# Side-chain changes in a minibinder against a Helicobacter DUF2018 protein

The starting design was a 67-residue minibinder that laid two helices against a largely helical surface of its target, a DUF2018 family protein from Helicobacter.

Target sequence: MSIDEKVDDELALEMSLEEMAMEVIDMLGVALYFAGAKKPHIEKLIELYSSQMDKFYELLPEDAAYGRDEMIEIIKSLKNDYPQFFHS

Starting design: SMTLEEAQEILETLKRGRNTVMGVIDFLEEEGAEEAAQEAIALEQALDEEAQEVEELIERLKEEEAS

Predicted complex (target, then binder):
């Protein structure tokens, strides 16, 4: 296997990861929209979600499970803490 | 070239993204947004496939470290 082939594989993975990360952010925004988030505030809510997710992982043991229930709890917390960002 | 530590960080990122999308799927299904849920399911599958590829890369890097 050539060095050029390994570099090409690494670049393809990096591009794929960037595209997938953007798609995850887009889908989180869709979920927030259906949860009632006001469009101008969705980017801020995504930032707040990410911050809460990071704190969740810091508080848990190494490789602790993070499931669908935890994501739902974060969205509920955002609605409670930032009701001004959601349609009533 | 990618190090073992870098590959492990990538895998953790993919697992977090997959978990987020799994929650999105549940939420969209509960809201009745079936077309959006199907798009999220496709993304979950792509993330899972990519994670499997990174796990294989991690195994190769561990073998290189051990030799």
């Amino acid at each position: 296997m050539s060095i050029d082939e390994k570099v090409d594989d690494e670049l393809a993975l990096e591009m794929s990861l960037e595209e997938m990360a953007m798609e995850v952010i887009d889908m989180l925004g869709v979920a927030l929209y259906f949860a009632g988030a006001k469009k101008p505030h969705i980017e801020k809510l995504i930032e707040l979600y990410s911050s809460q997710m990071d704190k969740f992982y810091e508080l848990l043991p190494e490789d602790a499970a993070y499931g669908r229930d935890e994501m739902i709890e974060i969205i509920k917390s955002l609605k409670n803490d930032y009701p001004q960002f959601f349609h009533s | 070239s990618m190090t073992l530590e870098e590959a492990q960080e990538i895998l953790e990122t993919l697992k977090r993204g997959r978990n987020t999308v799994m929650g999105v799927i549940d939420f969209l299904e509960e809201e009745g947004a079936e077309e959006a849920a199907q798009e999220a399911i496709a993304l979950e599958q792509a993330l899972d496939e990519e994670a499997q590829e990174v796990e294989e890369l991690i195994e190769r890097l561990k073998e290189e470290e051990a030799s």

Along the binder's first helix, I10 and L14 rested on target L17, T20 and V21 on target V24, and V24, F27 and L28 on a hydrophobic patch that included target M27, A31 and F34. Binder D26 formed a salt bridge with R68 in a target loop. From the second helix, L43 met target E23 and V24, while L47 and E50 met target M20.

All structures were predicted, and every binding outcome was computed from their interfaces rather than measured. Each variant was built on and compared with the best design so far, called the template.

## 1. L43Y

For L43Y, the model expected binding to fall sharply. The leucine, on the second helix, had sat against target E23 and V24, and with tyrosine there the binder could not be placed reliably. A bulky ring with a polar hydroxyl probably fitted poorly against the target helix.

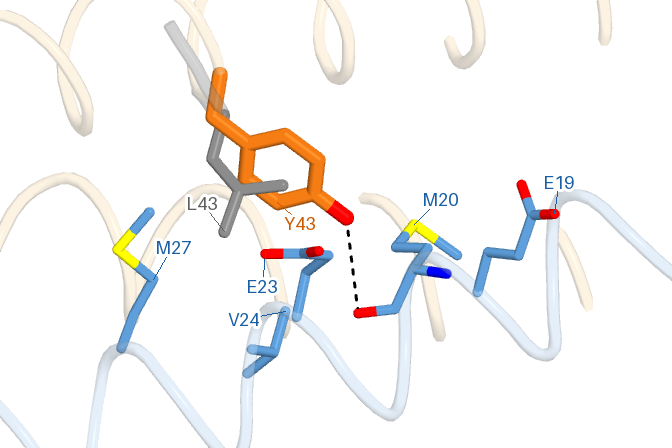
L43Y, with the old side chain in gray, the new one in orange, and target residues including E23, V24 and M27 in blue. These views use one predicted model apiece and draw its polar contacts as dashes; the text counts only contacts that most of the models share.

## 2. F27A and A46P

The binder with F27A and A46P was predicted to underperform the template. F27 had covered target A31, F34 and A35, whereas A46 only grazed target M20. No dependable binding mode emerged. Either losing the aromatic ring or disrupting the second helix with proline could have been responsible.

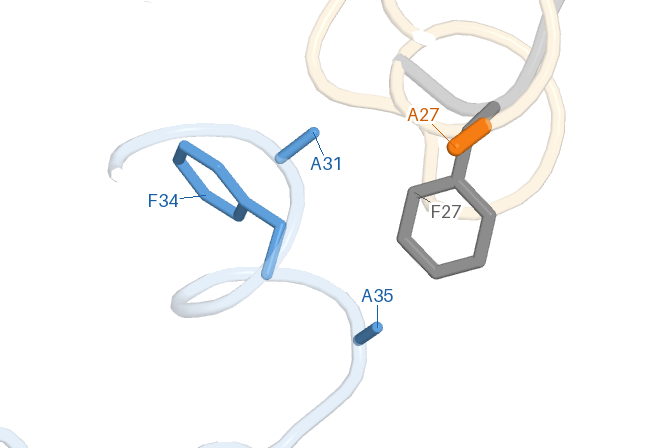
F27A beside target A31, F34 and A35.

## 3. L14Y, M22Y and A46W

When L14Y, M22Y and A46W were applied, predicted binding went down. The original residues had lain by target L17, R68 and M20, respectively, and the variant found no convincing position. The three large rings may have crowded the interface, although their effects could not be separated.

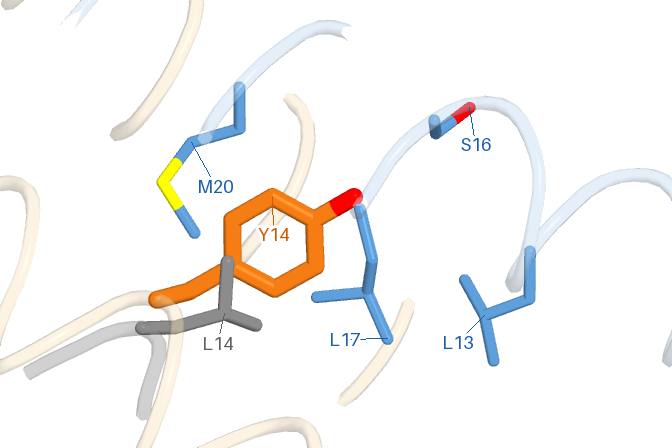
L14Y near target L13, S16, L17 and M20.

## 4. E39K and E50L

For E39K and E50L, the model expected weaker binding. E39 had brushed target M27 and E50 had leaned on target M20. Leucine would ordinarily suit a methionine neighbour, and because the modelled complex was uncertain, the contacts did not explain the decline.

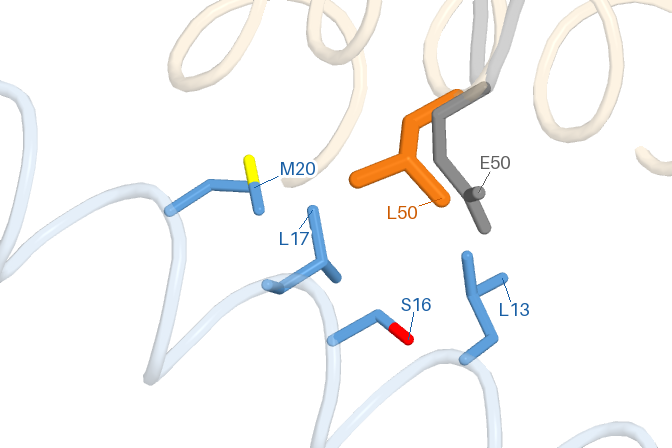
E50L facing target L13, S16, L17 and M20.

## 5. V24I and E31Q

The binder with V24I and E31Q was predicted to outbind the template. I24 kept the valine's contacts with target M27, A31 and M71 and also reached target L28, while Q31, like the glutamate, only skimmed target F34. Better filling of the hydrophobic patch by the extra methyl group was a plausible cause, though it was not tested alone. Both changes were carried forward.

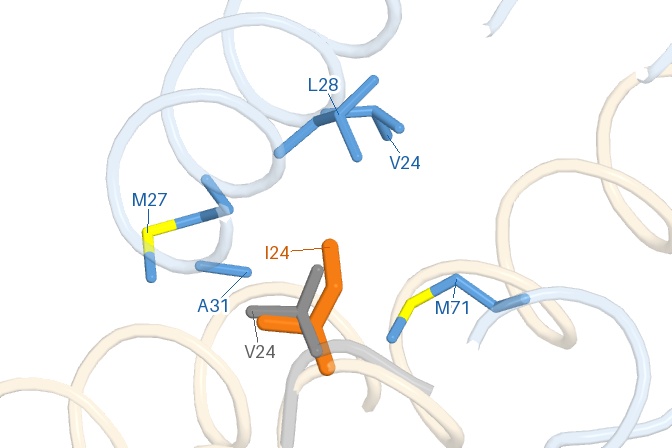
V24I among target M27, L28, A31 and M71.

## 6. M2Q, I10V and L28I

With M2Q, I10V and L28I applied, predicted binding dropped steeply. M2 had touched target L13 and made a backbone hydrogen bond to target E10, I10 had met target L17, and binder L28 had met target F34. The variant lacked a reliable placement, perhaps because several hydrophobic contacts were disturbed at once.

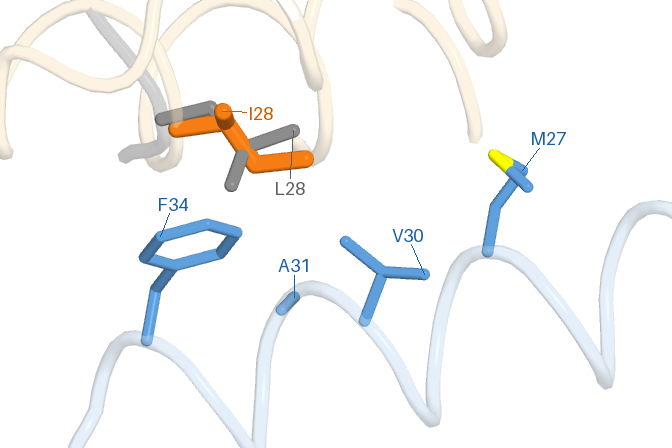
L28I beside target V30, A31 and F34.

## 7. I10L, F27E and E50K

For I10L, F27E and E50K, binding was expected to fall. L10 stayed on target L17, and K50 kept target M20 while adding contact with target L13 and a hydrogen bond to target S16. E27, however, only grazed target A31, A35 and I72. Replacing a ring with a charge on this nonpolar surface probably outweighed the gains, which included binder L28 reaching target V30.

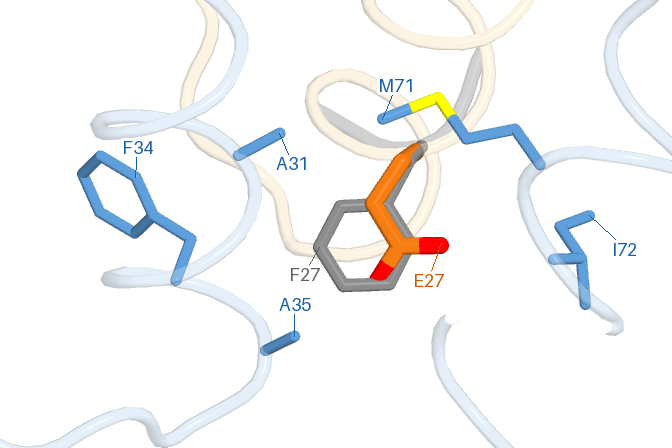
F27E near target A31, F34, A35 and I72.

## 8. L28Y and A36I

The binder with L28Y and A36I fell far short of the template in predicted binding. Binder L28 had rested on target F34, and A36 had lightly touched target M27, V30 and F34. The model could not settle on a complex. Enlarging both residues, which faced the same patch, may have overfilled it.

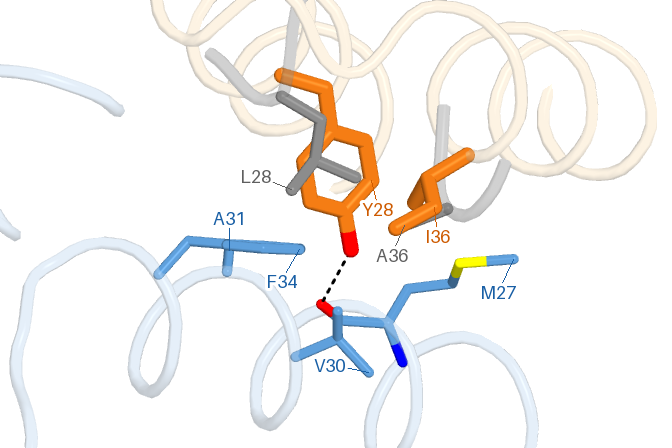
L28Y and A36I facing target M27, V30, A31 and F34.

## 9. N19S and G23V

When N19S and G23V were introduced, computed binding went down sharply. N19 had lain against target Y66 and hydrogen-bonded to its backbone, while G23 sat just within reach of target R68 and M71. No trustworthy arrangement remained. Serine may have been too short for that bond, or the branched, nonpolar valine may have suited the target loop poorly.

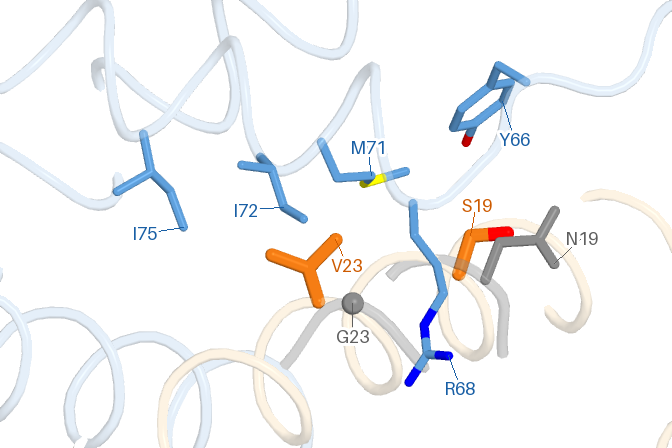
G23V and N19S near target Y66, R68 and M71.

## 10. T20L

For T20L, the model expected binding to rise. The threonine had made only glancing contact with target V24, Y49, M53 and M71, whereas leucine settled against M71. This single change suggested that the largely hydrophobic recess preferred a longer, nonpolar side chain to a short one bearing a hydroxyl. L20 entered the template.

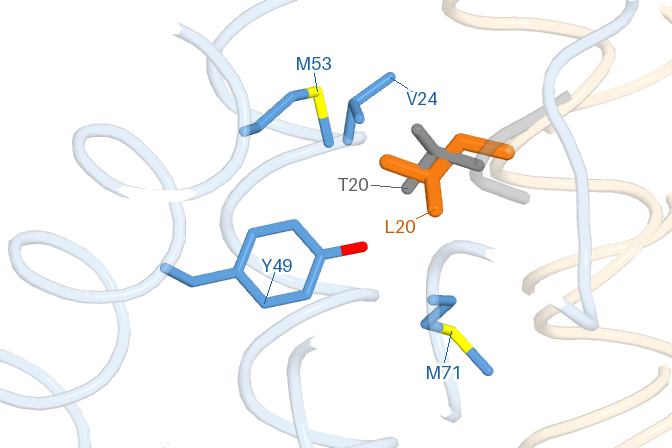
T20L among target V24, Y49, M53 and M71.

## 11. N19Q and L43F

The binder with N19Q and L43F was predicted to underperform the template by a wide margin. N19 had contacted target Y66, and L43 had contacted target E23, V24 and M27. As with L43Y, the binder's position became uncertain, consistent with a poor fit for rings at position 43, although N19Q may have contributed.

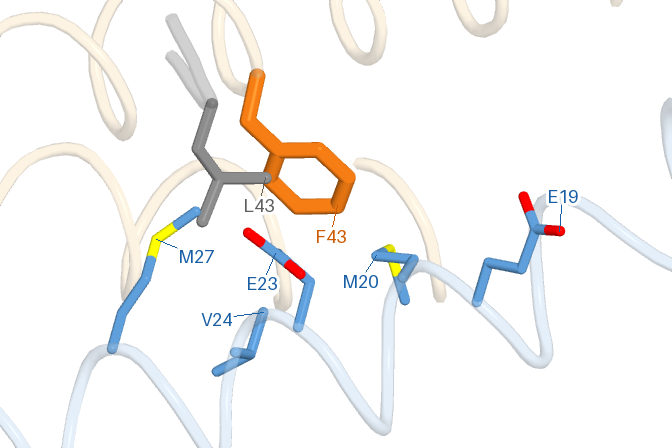
L43F beside target M20, E23, V24 and M27.

## 12. L28A

Once L28A was applied, predicted binding fell steeply. The leucine had pressed on target F34, and trimming it to a methyl group was enough to leave the binder without a credible placement. Its hydrophobic bulk appeared to anchor this end of the interface.

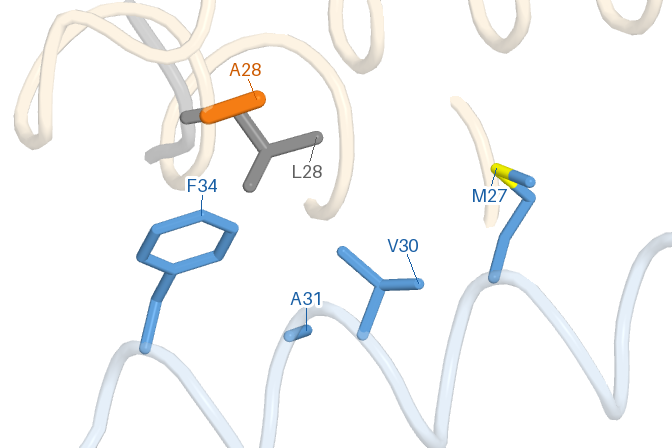
L28A facing target V30, A31 and F34.

## 13. L28D, E30Q and Q31M

For L28D, E30Q and Q31M, the model expected a large loss of binding. The changes put a charge beside target F34, removed the charge with which E30 had paired with target R68, and replaced a glutamine at the margin of F34. No reliable complex formed. Given the result for L28A, losing the leucine could have sufficed.

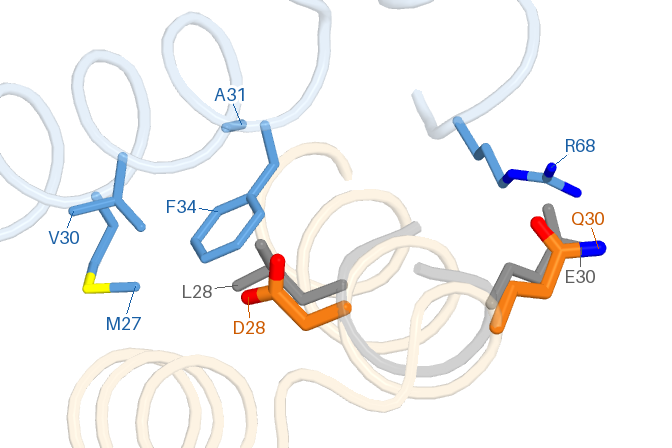
L28D and E30Q near target F34 and R68, with the variant laid onto the earlier design's pose.

## 14. T13E and F27E

The binder with T13E and F27E was predicted to bind far more weakly than the template. Position 13 had no lasting target contact before or after. E27 exchanged the ring's contacts with target A31, F34, A35 and M71 for target I75, and binder L20 shifted from target M71 to M53. This second decline involving F27E again suggested that the patch disfavored a carboxylate.

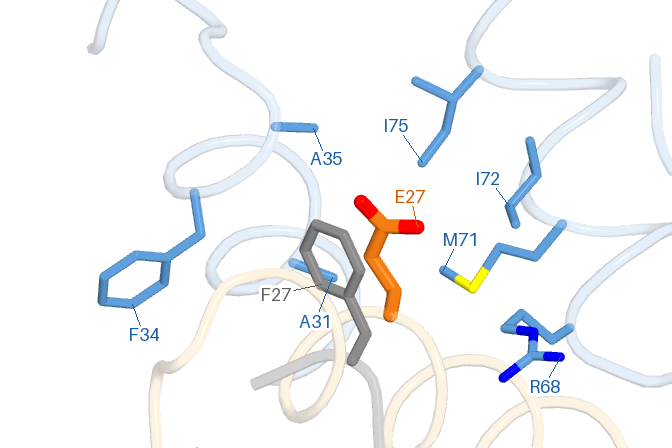
F27E with target A31, F34, A35, M71 and I75.

## 15. V21T and E30K

When V21T and E30K were applied, modelled binding went down. The more polar T21 retained only faint contact with target V24, and K30 gave up the salt bridge to target R68, merely brushing target I72. Either loss could have mattered, and new packing of binder Q31 on target F34 did not compensate.

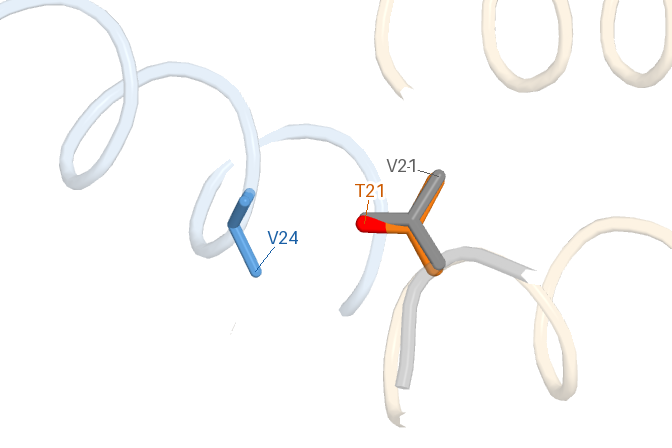
V21T beside target V24.

## 16. I24V and L28N

For I24V and L28N, binding was expected to fall sharply. The first change shortened the side chain that had reached target L28, and the second placed a polar amide by target F34. The model offered no firm binding mode, as with every earlier replacement of binder L28, though the return to valine may have added to the loss.

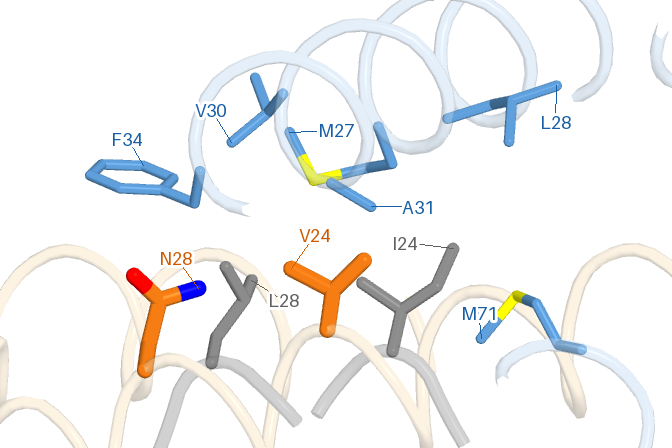
I24V and L28N near target M27, L28, F34 and M71.

## 17. G17S and M22L

The binder with G17S and M22L outbound the template in the prediction. S17 lightly touched target V24, position 22 had no persistent contact in either form, and binder L43 gained target M20. These small differences explained little, but replacing a flexible glycine may have steadied the first helix. Both changes were retained.

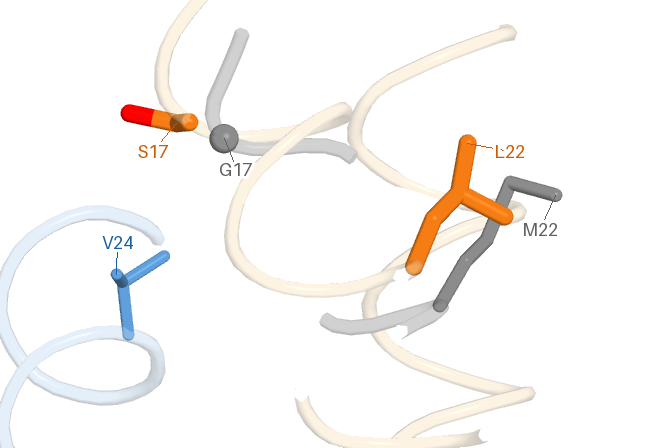
G17S and M22L, shown with target V24.

## 18. G23D, A36F and E50K

With G23D, A36F and E50K applied, predicted binding went up. Where glycine had scarcely met the target, D23 formed a salt bridge with target R68 and hydrogen bonds to the backbone of target D69, E70 and M71. A target helix began there, and its exposed amide groups probably suited a carboxylate despite the nearby negative charge of D69.

F36 lay against target V30 and F34, K50 kept the glutamate's contacts with target L13 and M20, and binder E12 and R16 gained contact with target Y66. No change was isolated, and all three passed into the template.

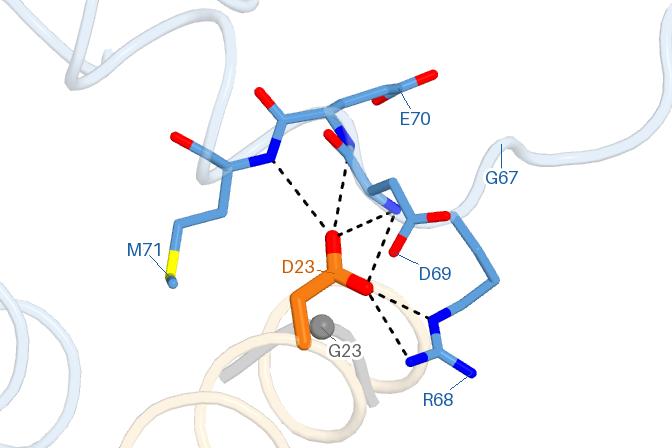
G23D beside target G67, R68, D69, E70 and M71.

## 19. E12W, R16I and N19G

For E12W, R16I and N19G, the model expected binding to hold about level. W12 still touched target Y66 and I16 still touched target Y57, but the hydrogen bonds from E12 to target Y66 and from N19 to the backbone of target G67 disappeared. Those bonds seemed dispensable here, unless the new hydrophobic side chains offset their loss. The template was left unchanged.

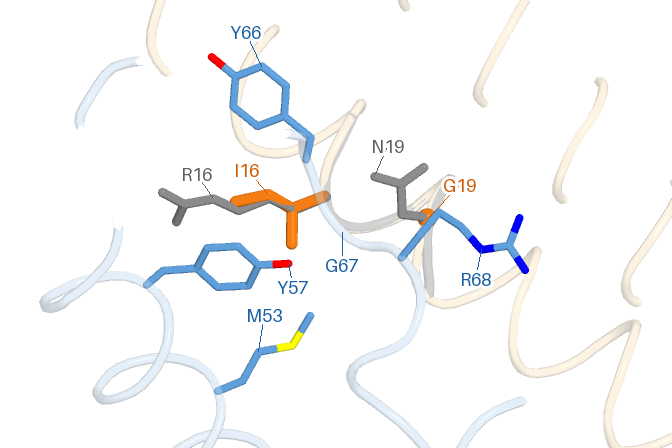
R16I and N19G near target Y57, Y66, G67 and R68.

## The best design and the target's preferences

Variant 18 was the best design overall, with far stronger predicted binding than the start and a confidently modelled interface. It carried G17S, T20L, M22L, G23D, V24I, E31Q, A36F and E50K.

Final sequence: SMTLEEAQEILETLKRSRNLVLDIIDFLEEQGAEEFAQEAIALEQALDEKAQEVEELIERLKEEEAS

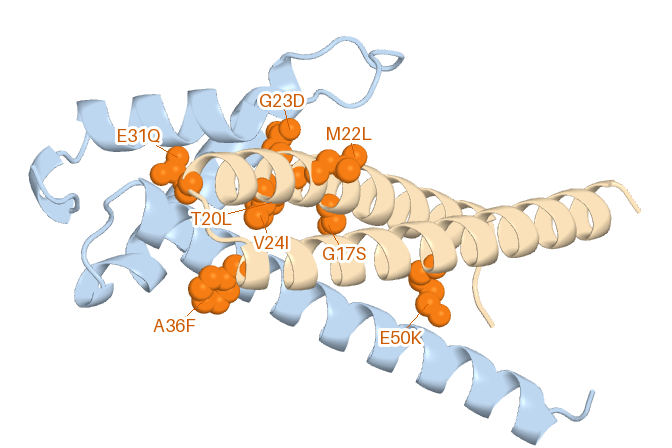
The whole final complex, with the target in pale blue, the binder in pale orange and the side chains that differ from the start as orange spheres.

The predictions favored a closely fitted hydrophobic face on the binder. Single changes gave the clearest support for leucine at three positions: 20 against target M71, 28 against target F34, and 43 against target E23 and V24. Combined changes pointed, less directly, to isoleucine at 24 reaching target L28, phenylalanine at 27 over target A31, F34 and A35, and phenylalanine at 36 beside target V30 and F34.

Next to that face, the predictions favored acidic side chains near target R68. Binder D23 both paired with the arginine and bonded to the adjoining backbone. Binder D26, which was never varied, also paired with it, as did E30 in earlier templates. Binder positions 12, 16 and 19 appeared more tolerant, at least with D23 present.

The changes to avoid, by these predictions, were aromatic rings at binder position 43, alanine or glutamate at 27, and every tested substitute for leucine at 28, whether smaller, larger, polar or differently branched.